# Fitting a nanobody to the strand surface of a YwpF-like protein

An exposed β-sheet poses a mixed chemical problem. Its hydrophobic side chains lie among charged and hydroxyl groups, and a binder must cover the former without burying the latter unpaired. The target here, a YwpF-like protein from Bacillaceae, offered such a surface of strands and adjoining loops.

Target sequence: MKTFKLVSLALIEENKNRPIPLIDGLIINKELDEQWLVEAYVPKDNLVLFENLVNSEELIPIQTIISKPTNDPATFHARVKHISVMEEHISVLFDAQLFRRNNSFHVDLLSSLVGEGLAGDELLSQFITRSKDDTTKPQTAKS

Starting nanobody: EVQLVESGGGVVQPGGSLRLSCVASRIDVSLRHMAWYRQTPGNQRDWLATIFFADRKKYADSVKGRFTVSRDNAKNTVYLQMNSLRPEDTALYYCRDDFSDYWGQGTLVTVSS

Folding the sequences together gives this model.
């Protein structure tokens, strides 16, 4: 079991990410393939939001920054497993699987942009932009 | 069935110390959020401390700096070290597995001269 600092947390919604006011947090690799736990220590006024998620057992996409603020975001498919209630804070525990894009997506995207006639800096800019847009949304299929 | 058995309560003078123990069975305390609560007659149980994964710890303001939660995974036991005890710490103290609704029977701490 390996542990890492959870630096930031957001719930991914259709229109935008919902940032969660994270006071403290931990990410735990269970050392099983793609199985993780995410612990988020947040203000208690978030209790209703997370109670609704634990009751629905809904699998939701979350975006995290792990270890250092400068690291690239990592996206997980997560379900709220448990809520621990304290005085003015709660700890929200997620069961999570790391969300990974397969190599064919990036090859297909690059091929499409080249096919549109993009090259050089414009190709790179559009590839980066469209790759980032897609990484903020969960993959619907896991391979 | 999960069982949590608290011990270590007793009578102590103000300024004294006690260590409470909570022995668990049928759960692994290293895989749980384990918490301590206390209760006075006619009141709800008050949260005191929780130990999370990787031994991360959170405390209620009323006990911060005086109480320390810890665990010994080999003994499947959670501890509450209570220092600088005050008369208002007099209560029935409970151990809880936050992942479930299981509570211990409690251990009584009385702080009086």

All structures and changes in binding were computed from modelled interfaces, and none was measured. Residues are numbered sequentially along each chain, without an antibody numbering scheme.

At the start, the binder's His33, in CDR1, hydrogen-bonded to target Glu39 and Ser84. In CDR2, Phe52 and Phe53 lay against the target, while Arg56 and Lys58 formed salt bridges with its Asp24. In CDR3, Asp98 and Phe99 met target His82. Each set of swaps was made on the best design so far, called the working design, and compared with it.

## The aromatic contacts and their neighbours

The first design carried H33R+F52N+K58V, and its predicted hold on the target was far looser. The swaps removed the hydrogen-bonding histidine, a phenyl ring resting on target Glu39, Met86 and Ser91, and a lysine paired with target Asp24. No reliable binding arrangement emerged, and the loss could not be assigned to any one swap.

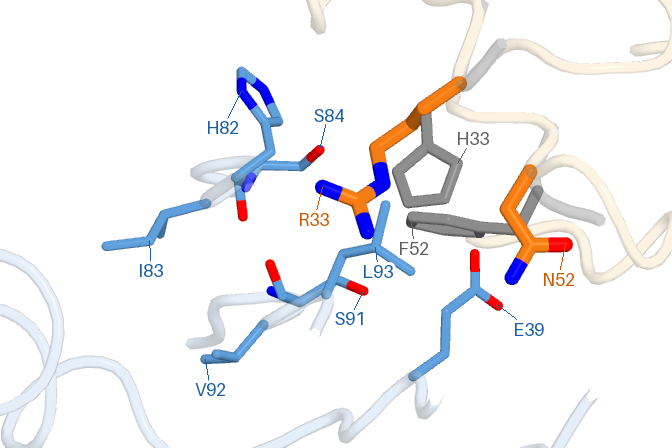
H33R and F52N are laid onto the earlier pose near target Glu39, Ser84 and Ser91, with old side chains gray, new ones orange and target residues blue. Throughout, dashed lines are the polar contacts of just the one model drawn; the description keeps to bonds found in a majority of the models.

With F99V in place, predicted binding was much weaker than for the working design. The binder's Phe99 had covered target His82 and Leu93, and the variant could not be placed with confidence. In this setting, valine was probably too short to replace the ring.

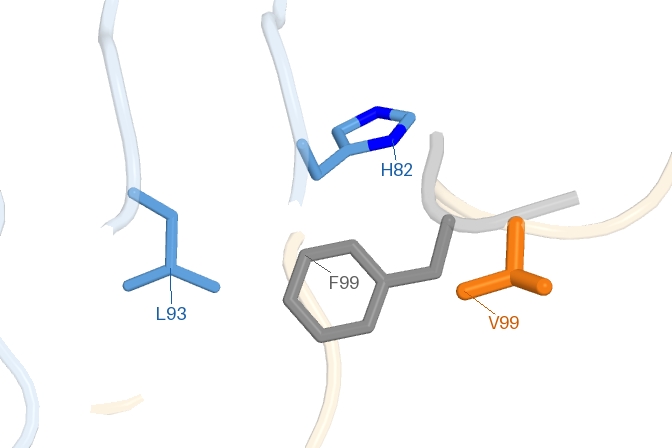
F99V is laid onto the earlier pose beside target His82 and Leu93.

The next swap, F52L, greatly hurt modelled binding. Leucine kept the position hydrophobic, yet no dependable complex was found, suggesting that the starting interface relied on the broad ring against target Glu39, Met86 and Ser91.

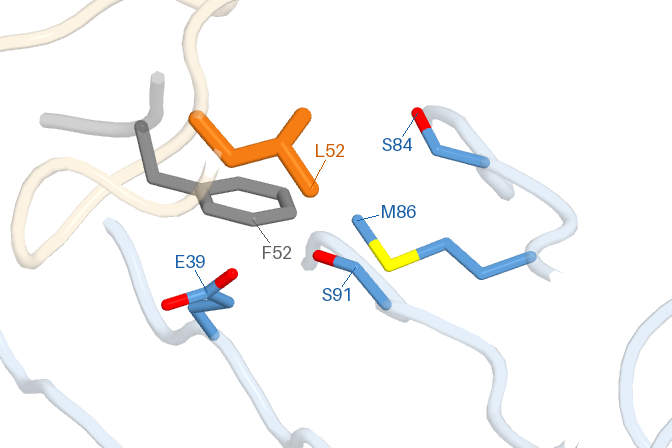
F52L is shown with target Glu39, Ser84, Met86 and Ser91.

Taken as a set, F52A+A54L+K58S appeared to disfavor predicted binding strongly. It enlarged binder Ala54, which had only grazed target Thr3 and Leu26, but removed both the Phe52 ring and the Lys58 charge. The model settled on no clear orientation, and the starting nanobody remained the working design.

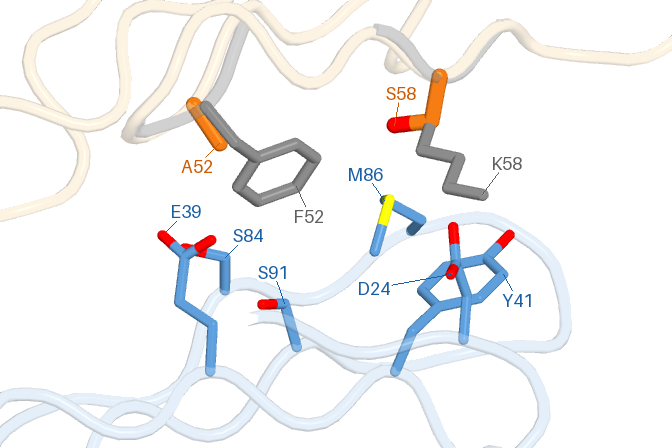
F52A and K58S are laid onto the earlier pose near target Asp24, Tyr41 and Met86.

The change D28E+F52L+A54I tightened the computed hold and was carried forward. Binder Ile54 now rested on target Leu26, whereas Leu52 only brushed the old ring's partners and position 28 still made no steady contact. Elsewhere, binder His33 and Asp98 gained packing against target Ser84, and binder Thr50 against target Met86, although Phe53 left target Leu37. Since F52L alone had been harmful, one or both companions evidently compensated, with the added hydrophobic reach of Ile54 the likelier explanation.

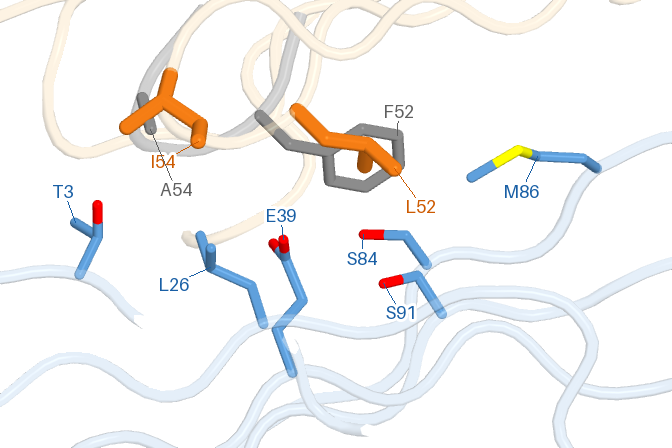
F52L and A54I are shown with target Thr3, Leu26, Glu39 and Met86.

With L31D+L52G+D98Q in place, binding was predicted to be far weaker, and no trustworthy pose remained. The binder acquired a charge near target Met1, lost its side chain at 52, and gave up the aspartate that hydrogen-bonded to target Ser84. Any of these could have contributed.

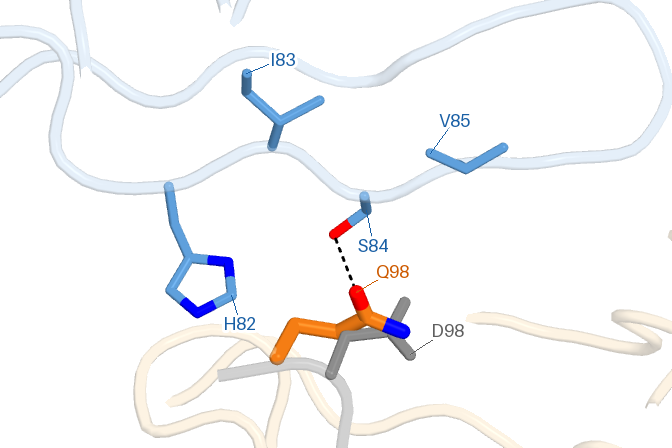
D98Q is shown beside target His82, Ile83, Ser84 and Val85.

Next came R32Y+F53L+F99V, which helped predicted binding and became the working design. Binder Phe53 had lain against target Ile28, Glu39 and Leu93. In a shifted pose, Leu53 met target Leu26, Leu37, Glu39 and Leu93, and its backbone hydrogen-bonded to Glu39. Binder Leu31 settled onto target Met1, Ile28 and Leu37, while framework Trp47 left target Met86 and Glu87. The new Tyr32 and Val99 only skimmed target Lys81. The shift may explain why F99V, damaging earlier, was now tolerated, but no swap could be credited individually.

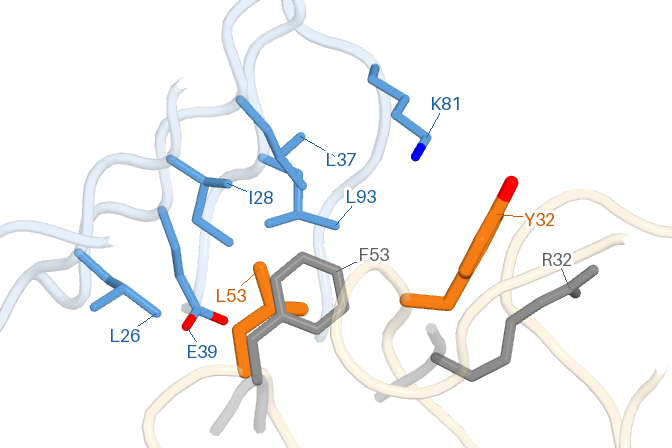
F53L and R32Y are shown with target Leu26, Leu37, Glu39, Lys81 and Leu93.

## The strands around target Glu39

As a group, L53I+R56K+K57R appeared neutral for computed binding and was not retained. Binder Ile53 lacked the contact with target Leu37 and the backbone bond to target Glu39. Lys56 stayed on target Tyr41 without the salt bridge, and position 57 remained at the fringe of target Met86. The swaps conserved chemical character, but the contacts did not explain why these losses cost so little.

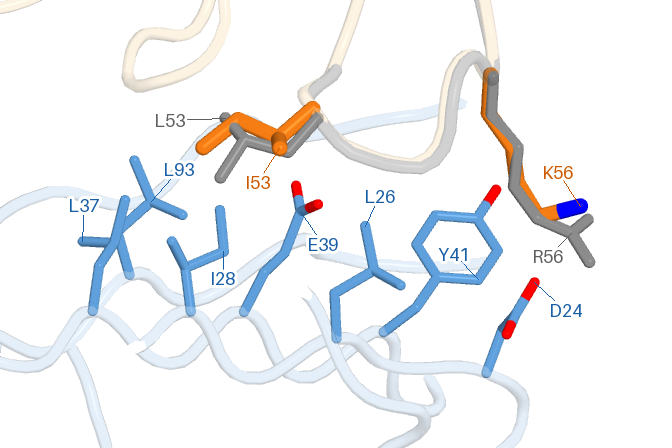
L53I and R56K are shown with target Asp24, Leu37, Glu39 and Tyr41.

The swap H33Y loosened the predicted hold. The binder's histidine had hydrogen-bonded to target Glu39, Ser84 and Ser91. Tyrosine packed against the same residues as histidine, but bonded only to Ser91. The compact imidazole, with two ring nitrogens, probably suited this polar cluster better than a longer ring with one hydroxyl.

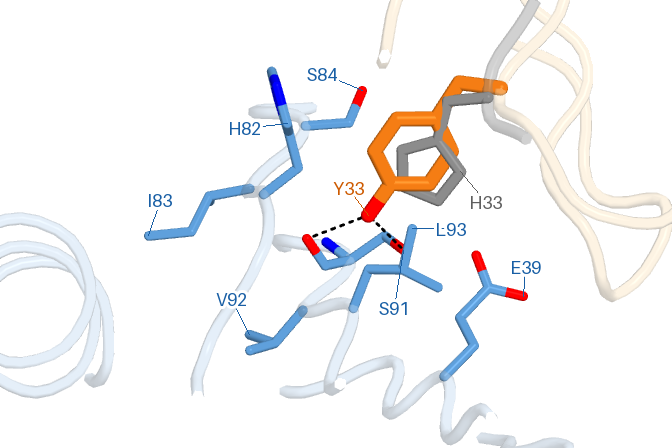
H33Y is shown among target Glu39, His82, Ser84 and Ser91.

With L31F+I54S+K58S in place, modelled binding was much weaker. Binder Phe31 traded target Ile28 for Lys30, and binder Ser58 lacked the lysine's hydrogen bond to the backbone of target Val85. Ser54 bonded to target Glu39 but lost the isoleucine's packing across target Asp24, Gly25, Leu26, Glu39 and Tyr41. The binder's His33 also lost its bond to Glu39. One new polar contact seemingly could not repay these losses.

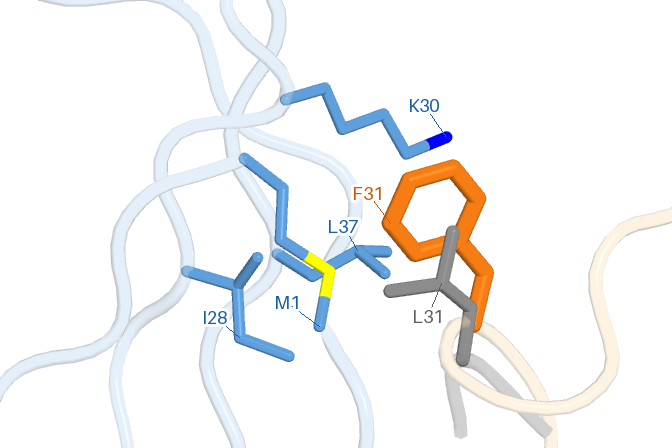
L31F is shown with target Met1, Ile28, Lys30 and Leu37.

The following design, E28D+Y32S+L53R, severely hurt predicted binding and yielded no credible complex. Binder positions 28 and 32 had been peripheral, whereas Leu53 had sat among three target leucines. Placing a charged arginine there was the most plausible cause, despite the nearby target Glu39, though that swap was not tested alone.

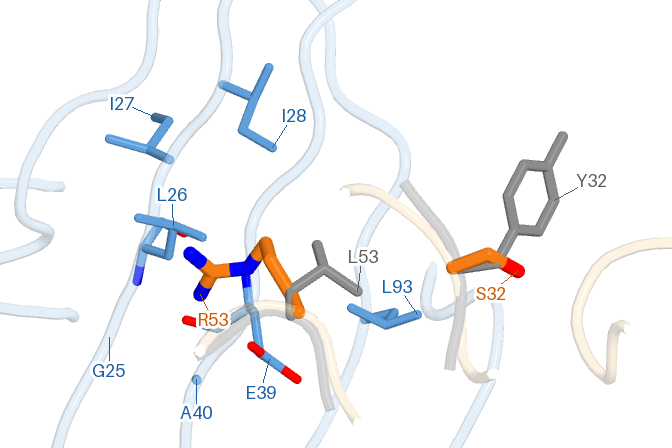
L53R and Y32S are laid onto the earlier pose near target Leu26, Ile28, Glu39 and Leu93.

Taken together, S30I+H33E+K57T appeared to disfavor binding heavily in the model. The nanobody adopted a different pose, with its Ile30 on target Lys2 and Phe4, its Glu33 bonded to the backbone of target Phe105, and its Thr57 just reaching target Thr135. Repulsion between the new glutamate and target Glu39 may have helped dislodge it.

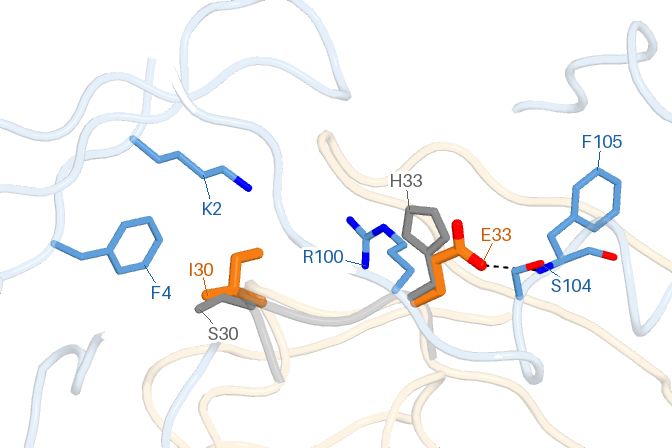
H33E and S30I are shown near target Lys2, Phe4 and Phe105, with the old binder laid onto the new pose.

## The flanks of the site and the leucine patch

The change R56H left the predicted hold neither tighter nor looser, and arginine was kept. Binder His56 gave up the salt bridge to target Asp24, but still lay against target Tyr41 and gained a hydrogen bond to it. One polar interaction apparently stood in for another.

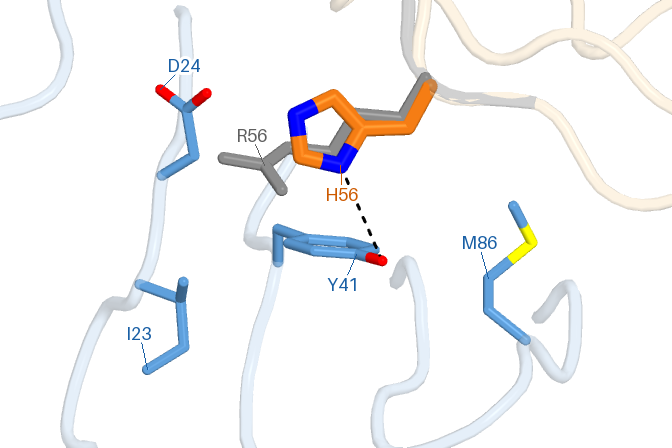
R56H is shown with target Ile23, Asp24, Tyr41 and Met86.

With D101G in place, computed binding was stronger, and the swap joined the working design. Neither residue at this CDR3 position touched the target steadily. Nearby, binder Val99 gained packing on target Lys81 and His82, while binder Asp98 lost its packing on His82 and Leu53 left target Leu26. Removing a charge or freeing the backbone may have let the loop resettle, but the contacts did not establish a cause.

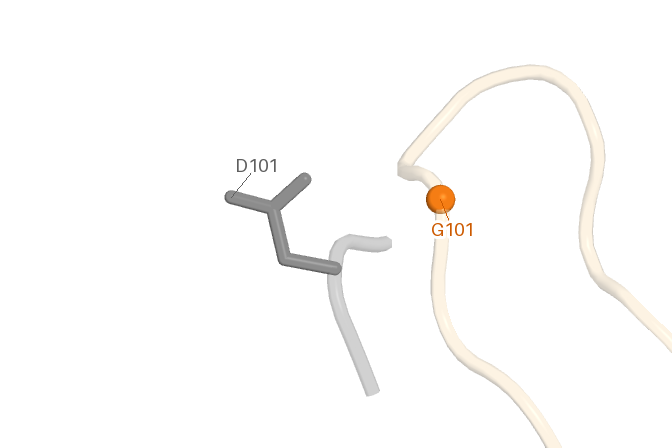
D101G is shown with no target residue close enough to be drawn.

A further swap, R56F, hurt predicted binding. Binder Phe56 kept the packing against target Tyr41 but lost the contact with target Asp24, and its side chain could not hydrogen-bond. Since histidine and, in combination, lysine had been tolerated without the salt bridge, the position seemed to favor polarity more than that particular ion pair.

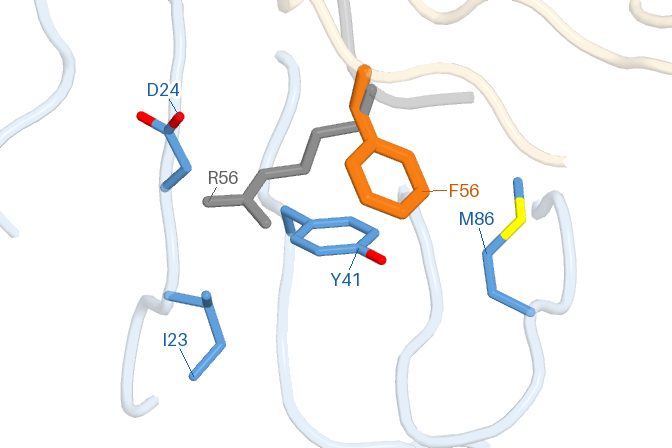
R56F is shown beside target Asp24 and Tyr41.

Taken on its own, L53D appeared to disfavor modelled binding sharply, leaving no well-defined pose. Binder Leu53 had lain against target Leu37, Glu39 and Leu93. Aspartate would probably be stripped of water between the leucines and repelled by the glutamate.

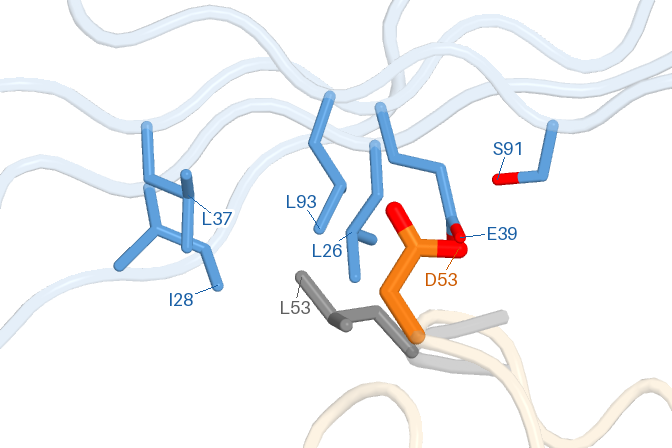
L53D is laid onto the earlier pose near target Leu37, Glu39 and Leu93.

## The interface as a whole

The best design carried D28E+R32Y+F52L+F53L+A54I+F99V+D101G. It was predicted to bind far better than the starting nanobody, through a confidently modelled interface.

Final sequence: EVQLVESGGGVVQPGGSLRLSCVASRIEVSLYHMAWYRQTPGNQRDWLATILLIDRKKYADSVKGRFTVSRDNAKNTVYLQMNSLRPEDTALYYCRDDVSGYWGQGTLVTVSS

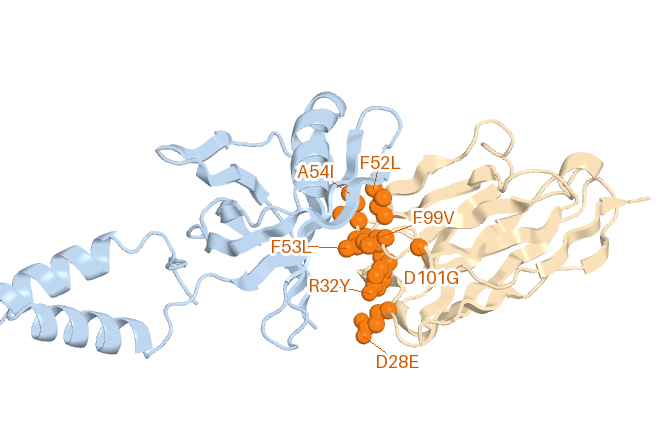
The whole final complex is shown with the target pale blue, the binder pale orange and side chains that differ from the start as orange spheres.

The predictions favored a binder with a polar centre and aliphatic surroundings. Histidine at 33 bonded to target Glu39, Ser84 and Ser91, and the binder's backbone at 53 and 54 supplied further partners for Glu39. Leucines at 31 and 53 and isoleucine at 54 covered target Leu26, Ile28, Leu37 and Leu93, while Leu52 and Lys58 rested on target Met86. Position 56 suited a polar side chain able to lie along target Tyr41, and glycine was preferred to aspartate at 101, away from direct contact.

The predictions argued against charge at binder position 53, replacement of His33 and phenylalanine at 56. Very small residues at 52 and serine at 54 also fared poorly, though only in combinations. Trimming the rings at 52 and 99 was harmful alone and acceptable alongside other swaps, so the smaller side chains seemed affordable only when the binder gained packing elsewhere.